# Side-chain replacements in a minibinder directed at DinB

The surface covered by the binder on damage-inducible protein DinB, from Candidatus Sumerlaeota, was formed by helices and an adjoining loop. It presented a patch of aromatic and aliphatic side chains beside a cluster of histidines. All structures and binding changes described here were computed, and none was measured.

Target sequence, possibly one domain of the protein: MNDISPARFVLDFNTNALRTVRLVRTFTDADLDLRPGEGSMTTAEQFNHLCACHNFMRGVLEDESPTTELFHKSYDVSSVKAAIASLGGSIGQVQSAASRVTQGMWEEKISPFGLDWLMTRGQMAYLMIEHEVHHRGQLTVYARVAGHTPVNLYLPVDDTVLNI

Starting sequence of the 88-residue binder: GVEEVIEILEELYNGDPDDATEEQIELMFDVLRDPDQMQELSDKASKELLALALDILIKYMQENGDNSPIGQERKQIIWNLFVQVEMN

In silico complex, binder last:
């Protein structure tokens, strides 16, 4: 039985984040202001949110009490090319933070927002991968509304999707 | 109710969020505790107002929170609001 570890997390995060970038590449700049329903984010807002979620994930990996302010960072999503560059940067920040996480840190309970709502760093980190998959799933619908056929995300992926 | 919370949040948003009174905070928790009222608030309030409520409630619990059953319920309410505002 394989235990979940920071090393396994890096592999799972990288695969999922690069699949996200692969999907982002299906969009064009004309798609950025698409809002599929009242109250939903635009395509550009979804891209910014993904970068901000990476910033929060970095906070989860580095801090005892990550704050909501980490979700409020703004990124350059003014074009698809800019959004891919921003994602490359935010992905790199998670990779760097994860490389410094020991098994002991992985198993430590953290208190997001300074509140005593207990989960381990590892539990929170994996919740954030699930969250990214959630938004990536939403974006497949955005792609169809915009007139694209979503790519097969599950084919092998590597960091060449970040090339702009 | 939900409409009163929206009015409170609009006034705090246009003013100083640190002016939130304990009575206003208790009303926010009461509305957010009820799943139907939480849904109505989410439908009617902007994301910015919901984010303001989240910040106000977090600050309140950082200063006044405890491990009583009520305190634990309030932390769960904050987590549910966080998921609604920042993860959806």
């Amino acid at each position: 039985m394989n235990d979940i570890s920071p090393a396994r997390f890096v592999l799972d995060f990288n695969t999922n984040a690069l699949r996200t970038v692969r999907l982002v590449r299906t969009f064009t700049d004309a798609d950025l202001d698409l809002r599929p329903g009242e109250g939903s984010m635009t395509t550009a807002e979804q891209f910014n949110h993904l970068c901000a979620c990476h910033n929060f994930m970095r906070g989860v990996l580095e801090d005892e009490s990550p704050t909501t302010e980490l979700f409020h960072k703004s990124y350059d999503v003014s074009s698809v090319k800019a959004a891919i560059a921003s994602l490359g940067g935010s992905i790199g920040q998670v990779q760097s933070a994860a490389s410094r996480v020991t098994q002991g840190m992985w198993e430590e309970k953290i208190s997001p927002f300074g509140l005593d709502w207990l989960m381990t760093r590892g539990q929170m980190a994996y919740l954030m991968i699930e969250h990214e998959v959630h938004h990536r799933g939403q974006l497949t619908v955005y792609a169809r509304v915009a007139g694209h056929t979503p790519v097969n995300l599950y084919l092998p992926v590597d960091d060449t999707v970040l090339n702009i | 109710g939900v409409e009163e919370v929206i009015e409170i949040l609009e006034e705090l948003y246009n003013g100083d969020p640190d002016d939130a009174t304990e009575e206003q905070i208790e009303l926010m928790f009461d509305v957010l505790r009820d799943p139907d009222q939480m849904q109505e608030l989410s439908d009617k309030a902007s994301k910015e107002l919901l984010a303001l409520a989240l910040d106000i409630l977090i600050k309140y619990m950082q200063e006044n929170g405890d491990n009583s059953p009520i305190g634990q319920e309030r932390k769960q309410i904050i987590w549910n609001l966080f998921v609604q505002v920042e993860m959806n």

The starting binder made contact through helices 4 and 5. Its Ile58, Met61, Gln62 and Ile78 met the target loop at Phe113 and Leu115, while its Trp79 and Phe82 rested on the nonpolar patch. Near its C terminus, Glu86 and Met87 reached the target's histidines. This design served as the first running best.

## D55Y/I58M/F82W

Built from the starting design, the D55Y/I58M/F82W mutant was predicted to be the weaker binder. Binder Phe82, on helix 5, had nestled among target Phe56, Thr68, Phe71 and Phe113. On helix 4, binder Ile58 had touched target Phe113, and binder Asp55 had lain near target Glu69. The mutant could not be placed reliably, so its contacts were unknown. Tryptophan may have been too bulky, but its effect was not isolated.

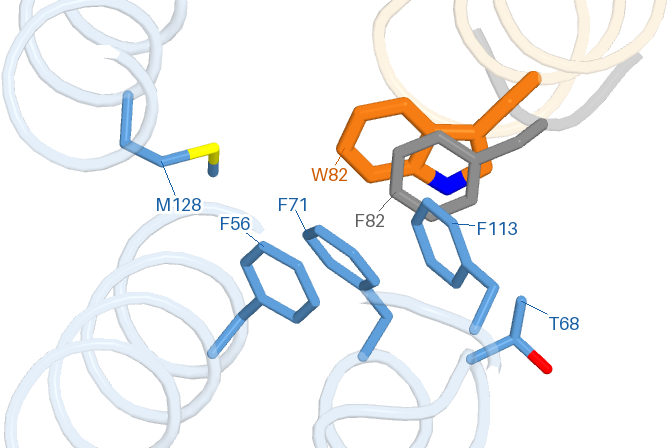
F82W among target Phe56, Thr68, Phe71, Phe113 and Met128, with the old side chain in gray, the new in orange and target residues in blue. Each close-up shows one of several predicted models, with close polar atoms joined by dashes; the text goes by what most predictions agree on, which may be fewer bonds.

## Q62E/F82W/E86R

When Q62E/F82W/E86R was examined, predicted binding was diminished. Binder Gln62 had hydrogen-bonded to the backbone of target Phe113, and binder Glu86 to target His72. Again no dependable arrangement emerged. The recurrence of F82W cast suspicion on it, although the altered charges could also have been responsible.

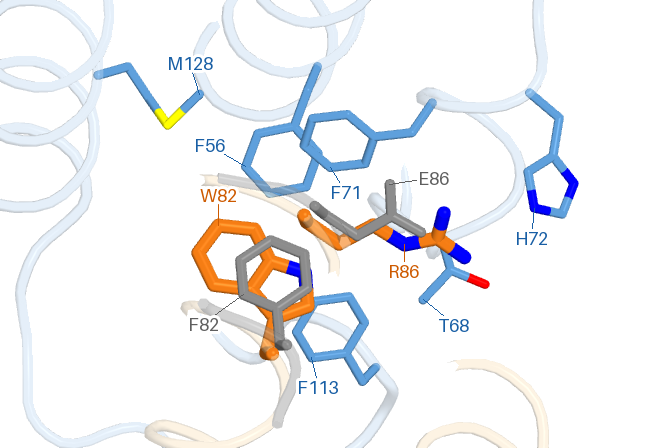
E86R and F82W beside target Phe56, Phe71, His72 and Phe113.

## M87T

With M87T in place, the running best was matched in predicted binding. Binder Met87 had leaned on target His131, with backbone hydrogen bonds to His131 and His135. Threonine instead lay against target His134, its backbone bonding to Gln138, while the backbone of binder Glu86 took up target His135. The bonds appeared to be redistributed without net benefit, and the mutant was not kept.

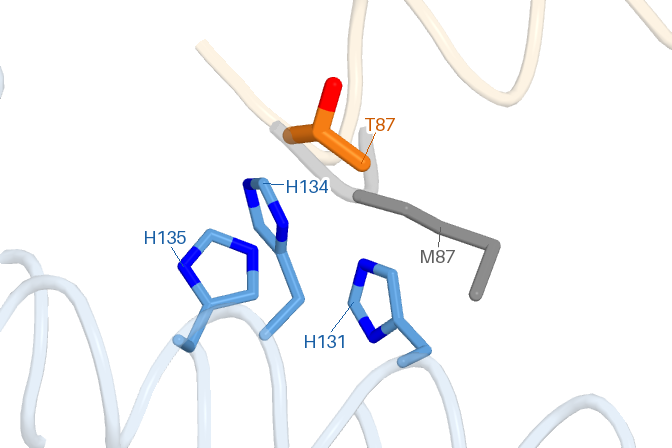
M87T near target His131, His134 and His135, with the old binder superimposed on the new pose.

## Q72E/N88D

By the model's reckoning, Q72E/N88D bound as well as the running best. Binder position 72 went from having no stable contact to grazing target Leu118, and the terminal residue brushed target Met41, His134, His135 and Gln138 in either form. Both positions seemed too peripheral for the added charges to matter, and the starting design remained.

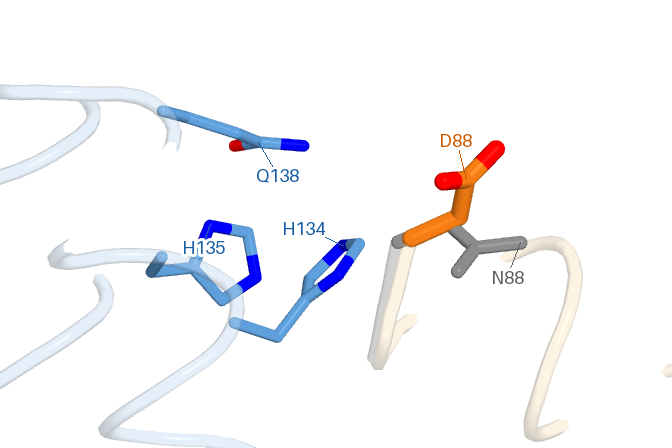
N88D beside target His134, His135 and Gln138.

## D55E/E86I/M87T

Following D55E/E86I/M87T, predicted binding was enhanced, and this mutant became the running best. Binder Asp55 had sat near the similarly charged target Glu69, whereas the longer glutamate hydrogen-bonded to target Thr68. Binder Ile86 gave up glutamate's bond to target His72 but lay against Phe71 and His131, its backbone bonding to His49, His131 and His135. Binder Thr87 again engaged target His134 and Gln138. Because M87T alone had been neutral, the gain probably involved nonpolar burial at position 86, relief of repulsion at 55, or both.

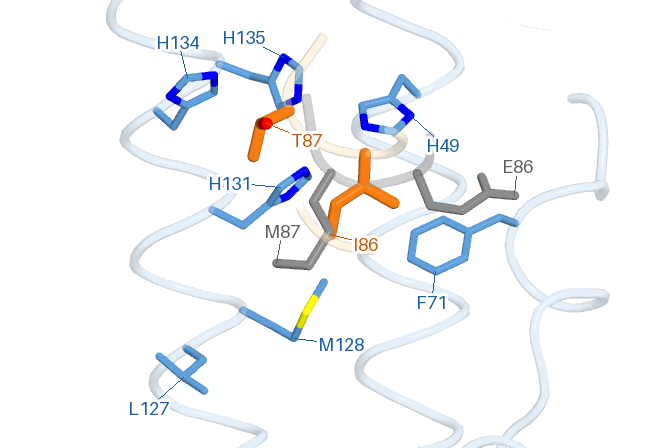
M87T and E86I among target His49, Phe71, His131, His134 and His135.

## Q62K/K75A/I86V

The Q62K/K75A/I86V mutant, built from the new running best, was computed to bind more weakly and was discarded. Binder Lys62 lost glutamine's hydrogen bond to the target loop, and binder position 75 exchanged target Trp117 for Leu115. Binder Val86 kept the backbone bonds and touched target His49, but no longer reached Phe71. Either the lost loop bond or the shorter side chain could have explained the decline.

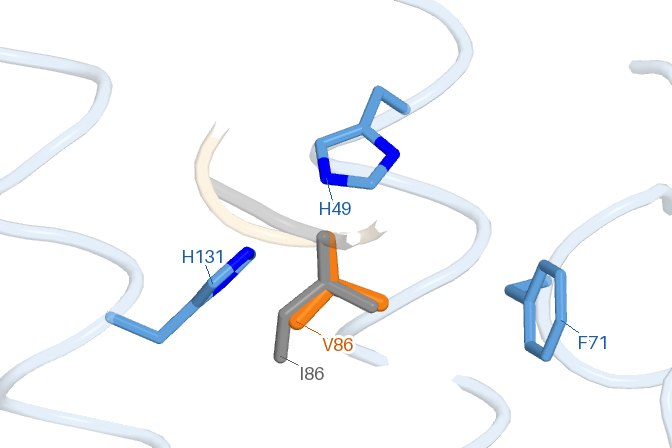
I86V beside target His49, Phe71 and His131.

## W79K

W79K was examined alone and left modelled binding unaffected. Binder Trp79 had spanned target Trp117, Met124 and Leu127, of which lysine retained only Trp117. Binder Phe82 also gained contact with that tryptophan, perhaps offsetting the loss. The large ring thus seemed dispensable, but the running best was unchanged.

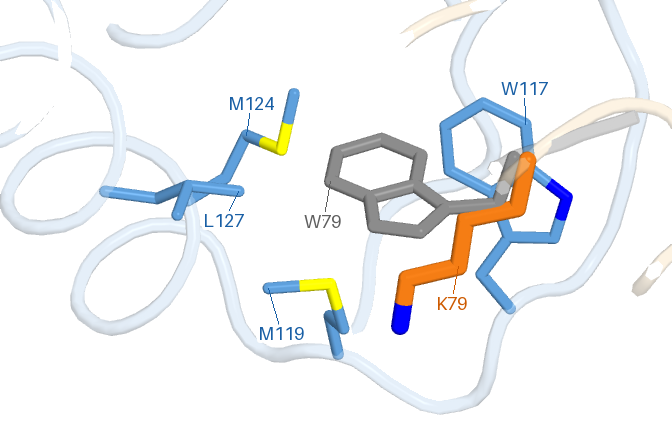
W79K beside target Trp117, Met119, Met124 and Leu127.

## V83W

Once V83W was introduced, the running best was outperformed in predicted binding. Binder Val83, on helix 5, had made no lasting contact, whereas tryptophan reached target Leu127 and His131. The indole presumably covered surface that valine had left exposed. This gain belonged to a single replacement, which was carried forward.

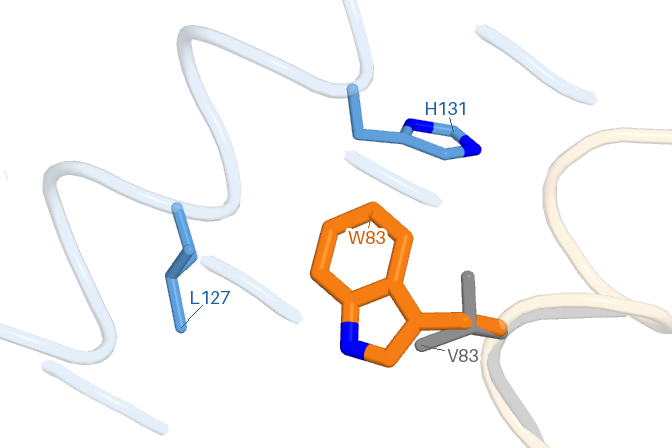
V83W beside target Leu127 and His131.

## K47A/I86Y/T87L

The model judged K47A/I86Y/T87L a weaker binder than the running best, and it was set aside. Binder Ala47 lost only a glancing contact with target Met41. Binder Tyr86 turned toward target Thr68 and His72, surrendering the backbone bonds to His131 and His135. These passed to binder Leu87, which left target His134 and Gln138. The pattern resembled that of the starting design, suggesting that tyrosine fitted poorly where isoleucine had sat.

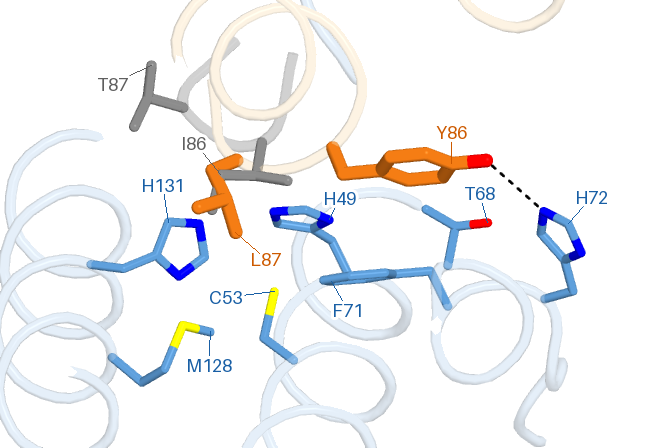
I86Y and T87L among target His49, Thr68, Phe71, His72, Met128 and His131.

## K59E/W79K

After K59E/W79K, computed binding was stronger, and both replacements were retained. Binder Lys79 gave up tryptophan's contacts with target Met119, Met124 and Leu127, lying along Leu115 and Trp117 and hydrogen-bonding to the Asp116 backbone. Binder Glu55 gained a bond to target His72, while position 59 had no persistent contact in either form. Since W79K had earlier been neutral, the difference may have reflected the charge reversal at 59 or the presence of binder Trp83 one helical turn away.

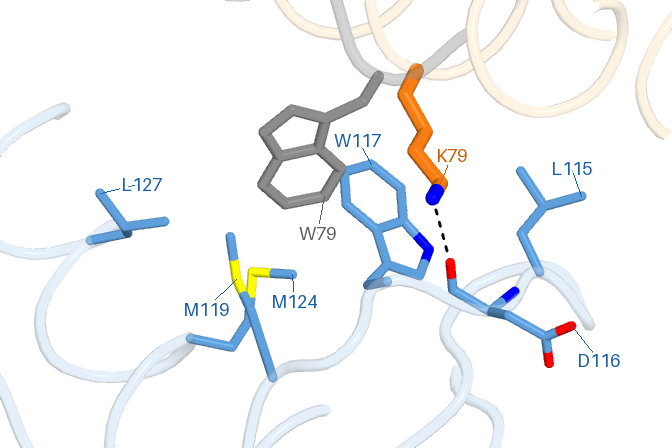
W79K among target Leu115, Asp116, Trp117, Met119, Met124 and Leu127.

## N64H/Q72R/K75V

Derived from that design, N64H/Q72R/K75V was predicted to be the stronger binder and became the running best. Binder positions 64 and 72 had no stable contacts before or after, and Val75 only grazed target Leu115, against which lysine had rested. Elsewhere, binder Phe82 and Trp83 both reached target Met124, and binder Lys79 moved its hydrogen bond to the backbone of target Trp117. The replaced residues' own contacts did not explain the gain.

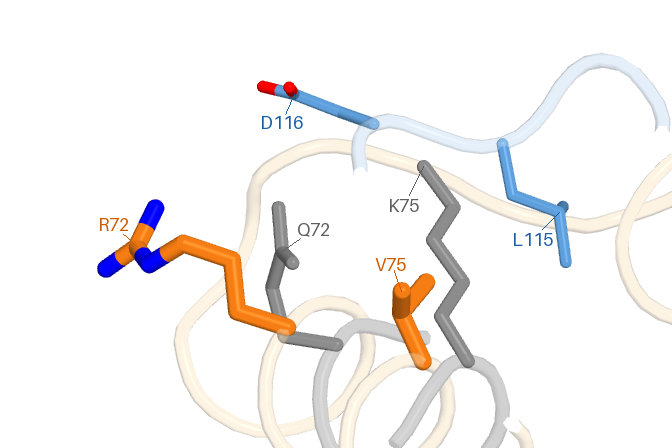
K75V and Q72R with target Leu115 and Asp116.

## K47Q/E55Q/I86V

On examination, K47Q/E55Q/I86V diminished expected binding and was not adopted. Binder Gln47 removed a positive charge near target Arg35, but binder Gln55 lost glutamate's hydrogen bonds to target Thr68 and His72. Binder Val86 kept its backbone bonds while losing side-chain contact with target His49 and Met128. These losses apparently outweighed any electrostatic relief.

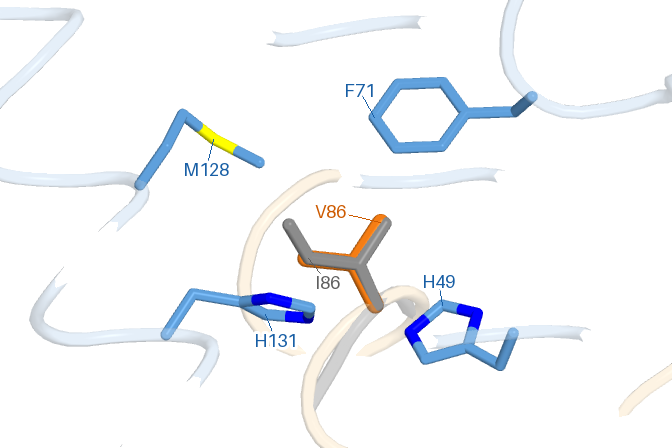
I86V among target His49, Phe71, Met128 and His131.

## Q62N

With Q62N introduced, the running best was equalled in modelled affinity and stayed in place. Binder Asn62 preserved glutamine's hydrogen bond to the backbone of target Phe113, suggesting that the amide mattered more than the length of its linker.

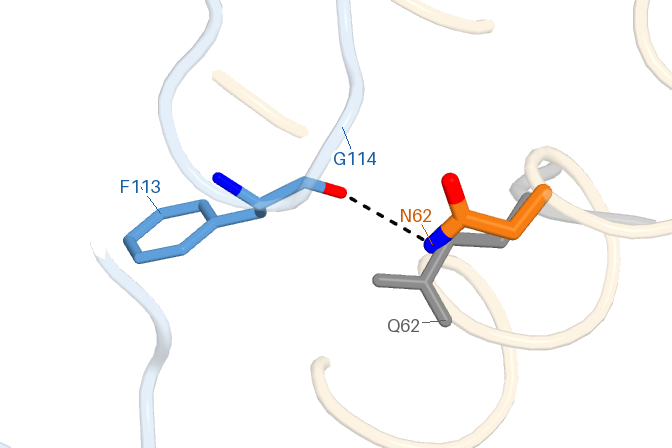
Q62N beside target Phe113 and Gly114.

## I86T/T87L

In the model's estimation, I86T/T87L bound far more weakly than the running best, and it was rejected. Both binder positions kept their backbone hydrogen bonds, and Leu87 added contact with target His131. Binder Thr86, however, lost isoleucine's packing against target His49, Phe71, Met128 and His131. A small polar residue in this pocket was the likelier cause, although leucine could not be cleared.

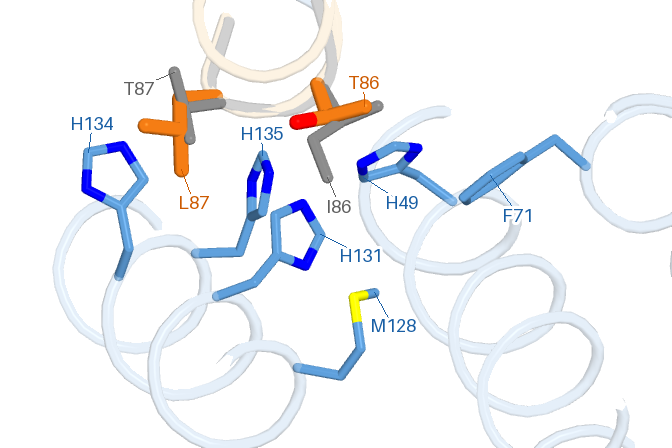
I86T and T87L among target His49, Phe71, Met128, His131, His134 and His135.

## E55Q/I86M

Following E55Q/I86M, predicted binding was essentially unaltered, and the running best stood. Binder Gln55 bonded to target Thr68 but not His72. Binder Met86 maintained the backbone bonds and lay against target His49, Phe71 and His131, though not Met128. Flexible and nonpolar, methionine seemed an adequate substitute for the similarly sized isoleucine.

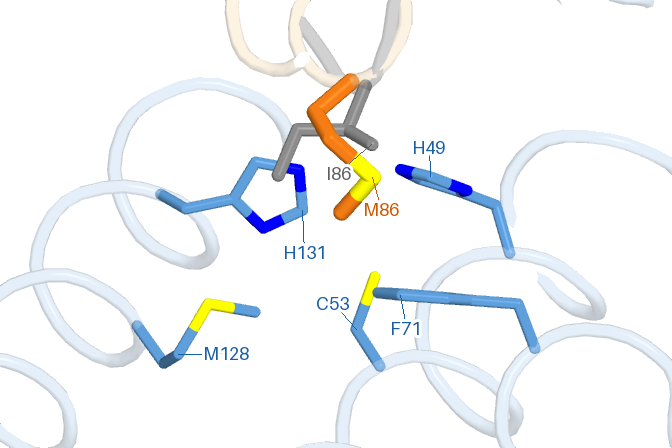
I86M among target His49, Cys53, Phe71, Met128 and His131.

## W83L/I86Y/T87M

The W83L/I86Y/T87M mutant, built from the running best, was computed to be much the weaker binder and was dropped. Binder Trp83 had covered target Trp117, Met124, Leu127 and Met128, whereas leucine scarcely reached Leu127. Binder Tyr86 swung toward target Thr68 and His72, losing the backbone bonds to His131 and His135. Binder Met87 left target His134 and Gln138 for Leu127, Met128 and His131. The binder as a whole shifted, and both lost packing and disturbed hydrogen bonds probably contributed.

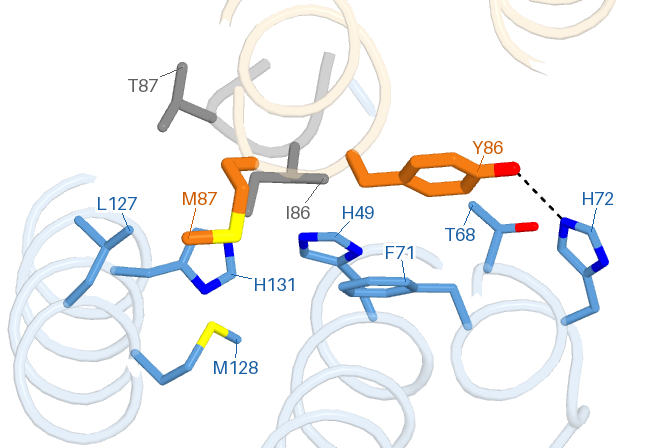
I86Y and T87M among target Thr68, Phe71, His72, Leu127, Met128 and His131.

## T87A

When T87A was tested, predicted binding was unaffected, and threonine was retained. Binder Ala87 still touched target His134 and bonded through its backbone to His134 and Gln138. Threonine's hydroxyl therefore appeared unnecessary.

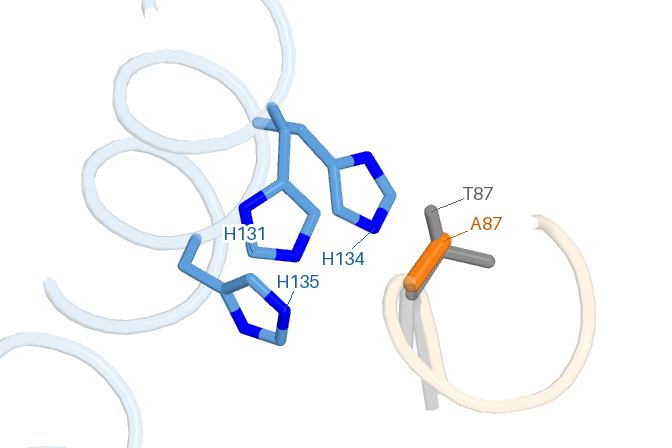
T87A beside target His131, His134 and His135.

## I86Y

With I86Y made alone, the running best remained by far the better predicted binder. Binder Tyr86 kept the backbone bonds and contact with target His49 and Phe71, but lost packing against Met128 and His131. Binder Phe82 and Trp83 also parted from target Met124, and binder Glu55 from target His72. This mutant isolated tyrosine as costly, plausibly because its rigid ring loosened the neighbouring interface.

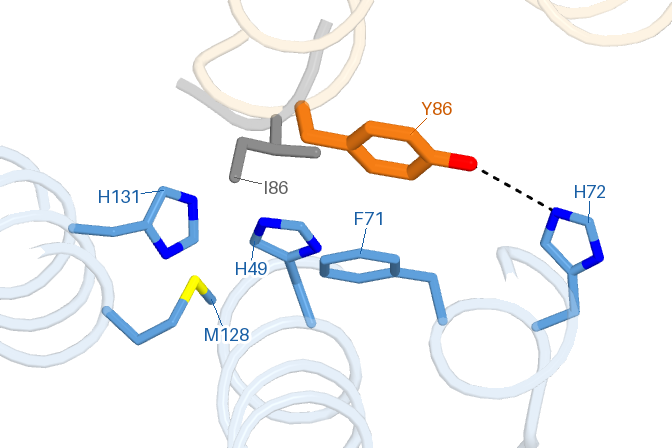
I86Y among target His49, Phe71, His72, Met128 and His131.

## The final design and the target's preferences

The best design overall carried D55E/K59E/N64H/Q72R/K75V/W79K/V83W/E86I/M87T. It was predicted to bind far better than the starting design, with a confidently modelled interface.

Final sequence: GVEEVIEILEELYNGDPDDATEEQIELMFDVLRDPDQMQELSDKASKELLALALEILIEYMQEHGDNSPIGRERVQIIKNLFWQVITN

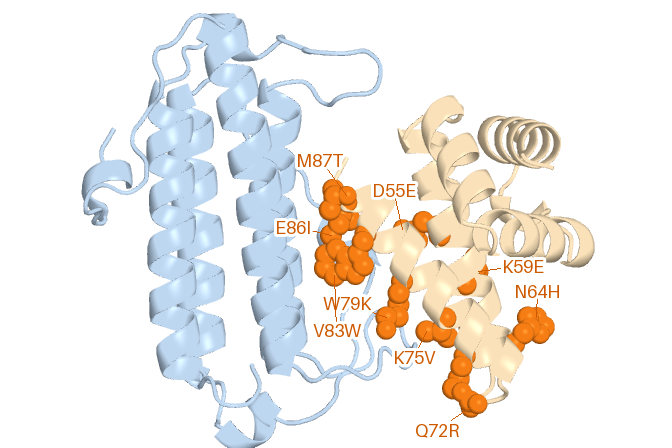
The final complex, with the target in pale blue, the binder in pale orange and side chains differing from the start as orange spheres.

The predictions favored an interface carried by binder positions 82, 83 and 86 on helix 5. Phenylalanine at 82 and tryptophan at 83 covered the target's nonpolar patch, whereas both mutants with tryptophan at 82 fared worse. Position 86 called for a medium-sized nonpolar side chain, isoleucine or methionine. Tyrosine was strongly disfavored there, and valine, threonine and arginine appeared only in losing combinations.

The backbone of binder positions 86 and 87 anchored the helix end to the target's histidines and Gln138, but these bonds did not suffice without good packing. A small threonine or alanine served at 87, and lysine could replace tryptophan at 79. On helix 4, the predictions were consistent with an amide at 62 for the target's loop backbone, and with glutamate or glutamine at 55, long enough to hydrogen-bond to target Thr68.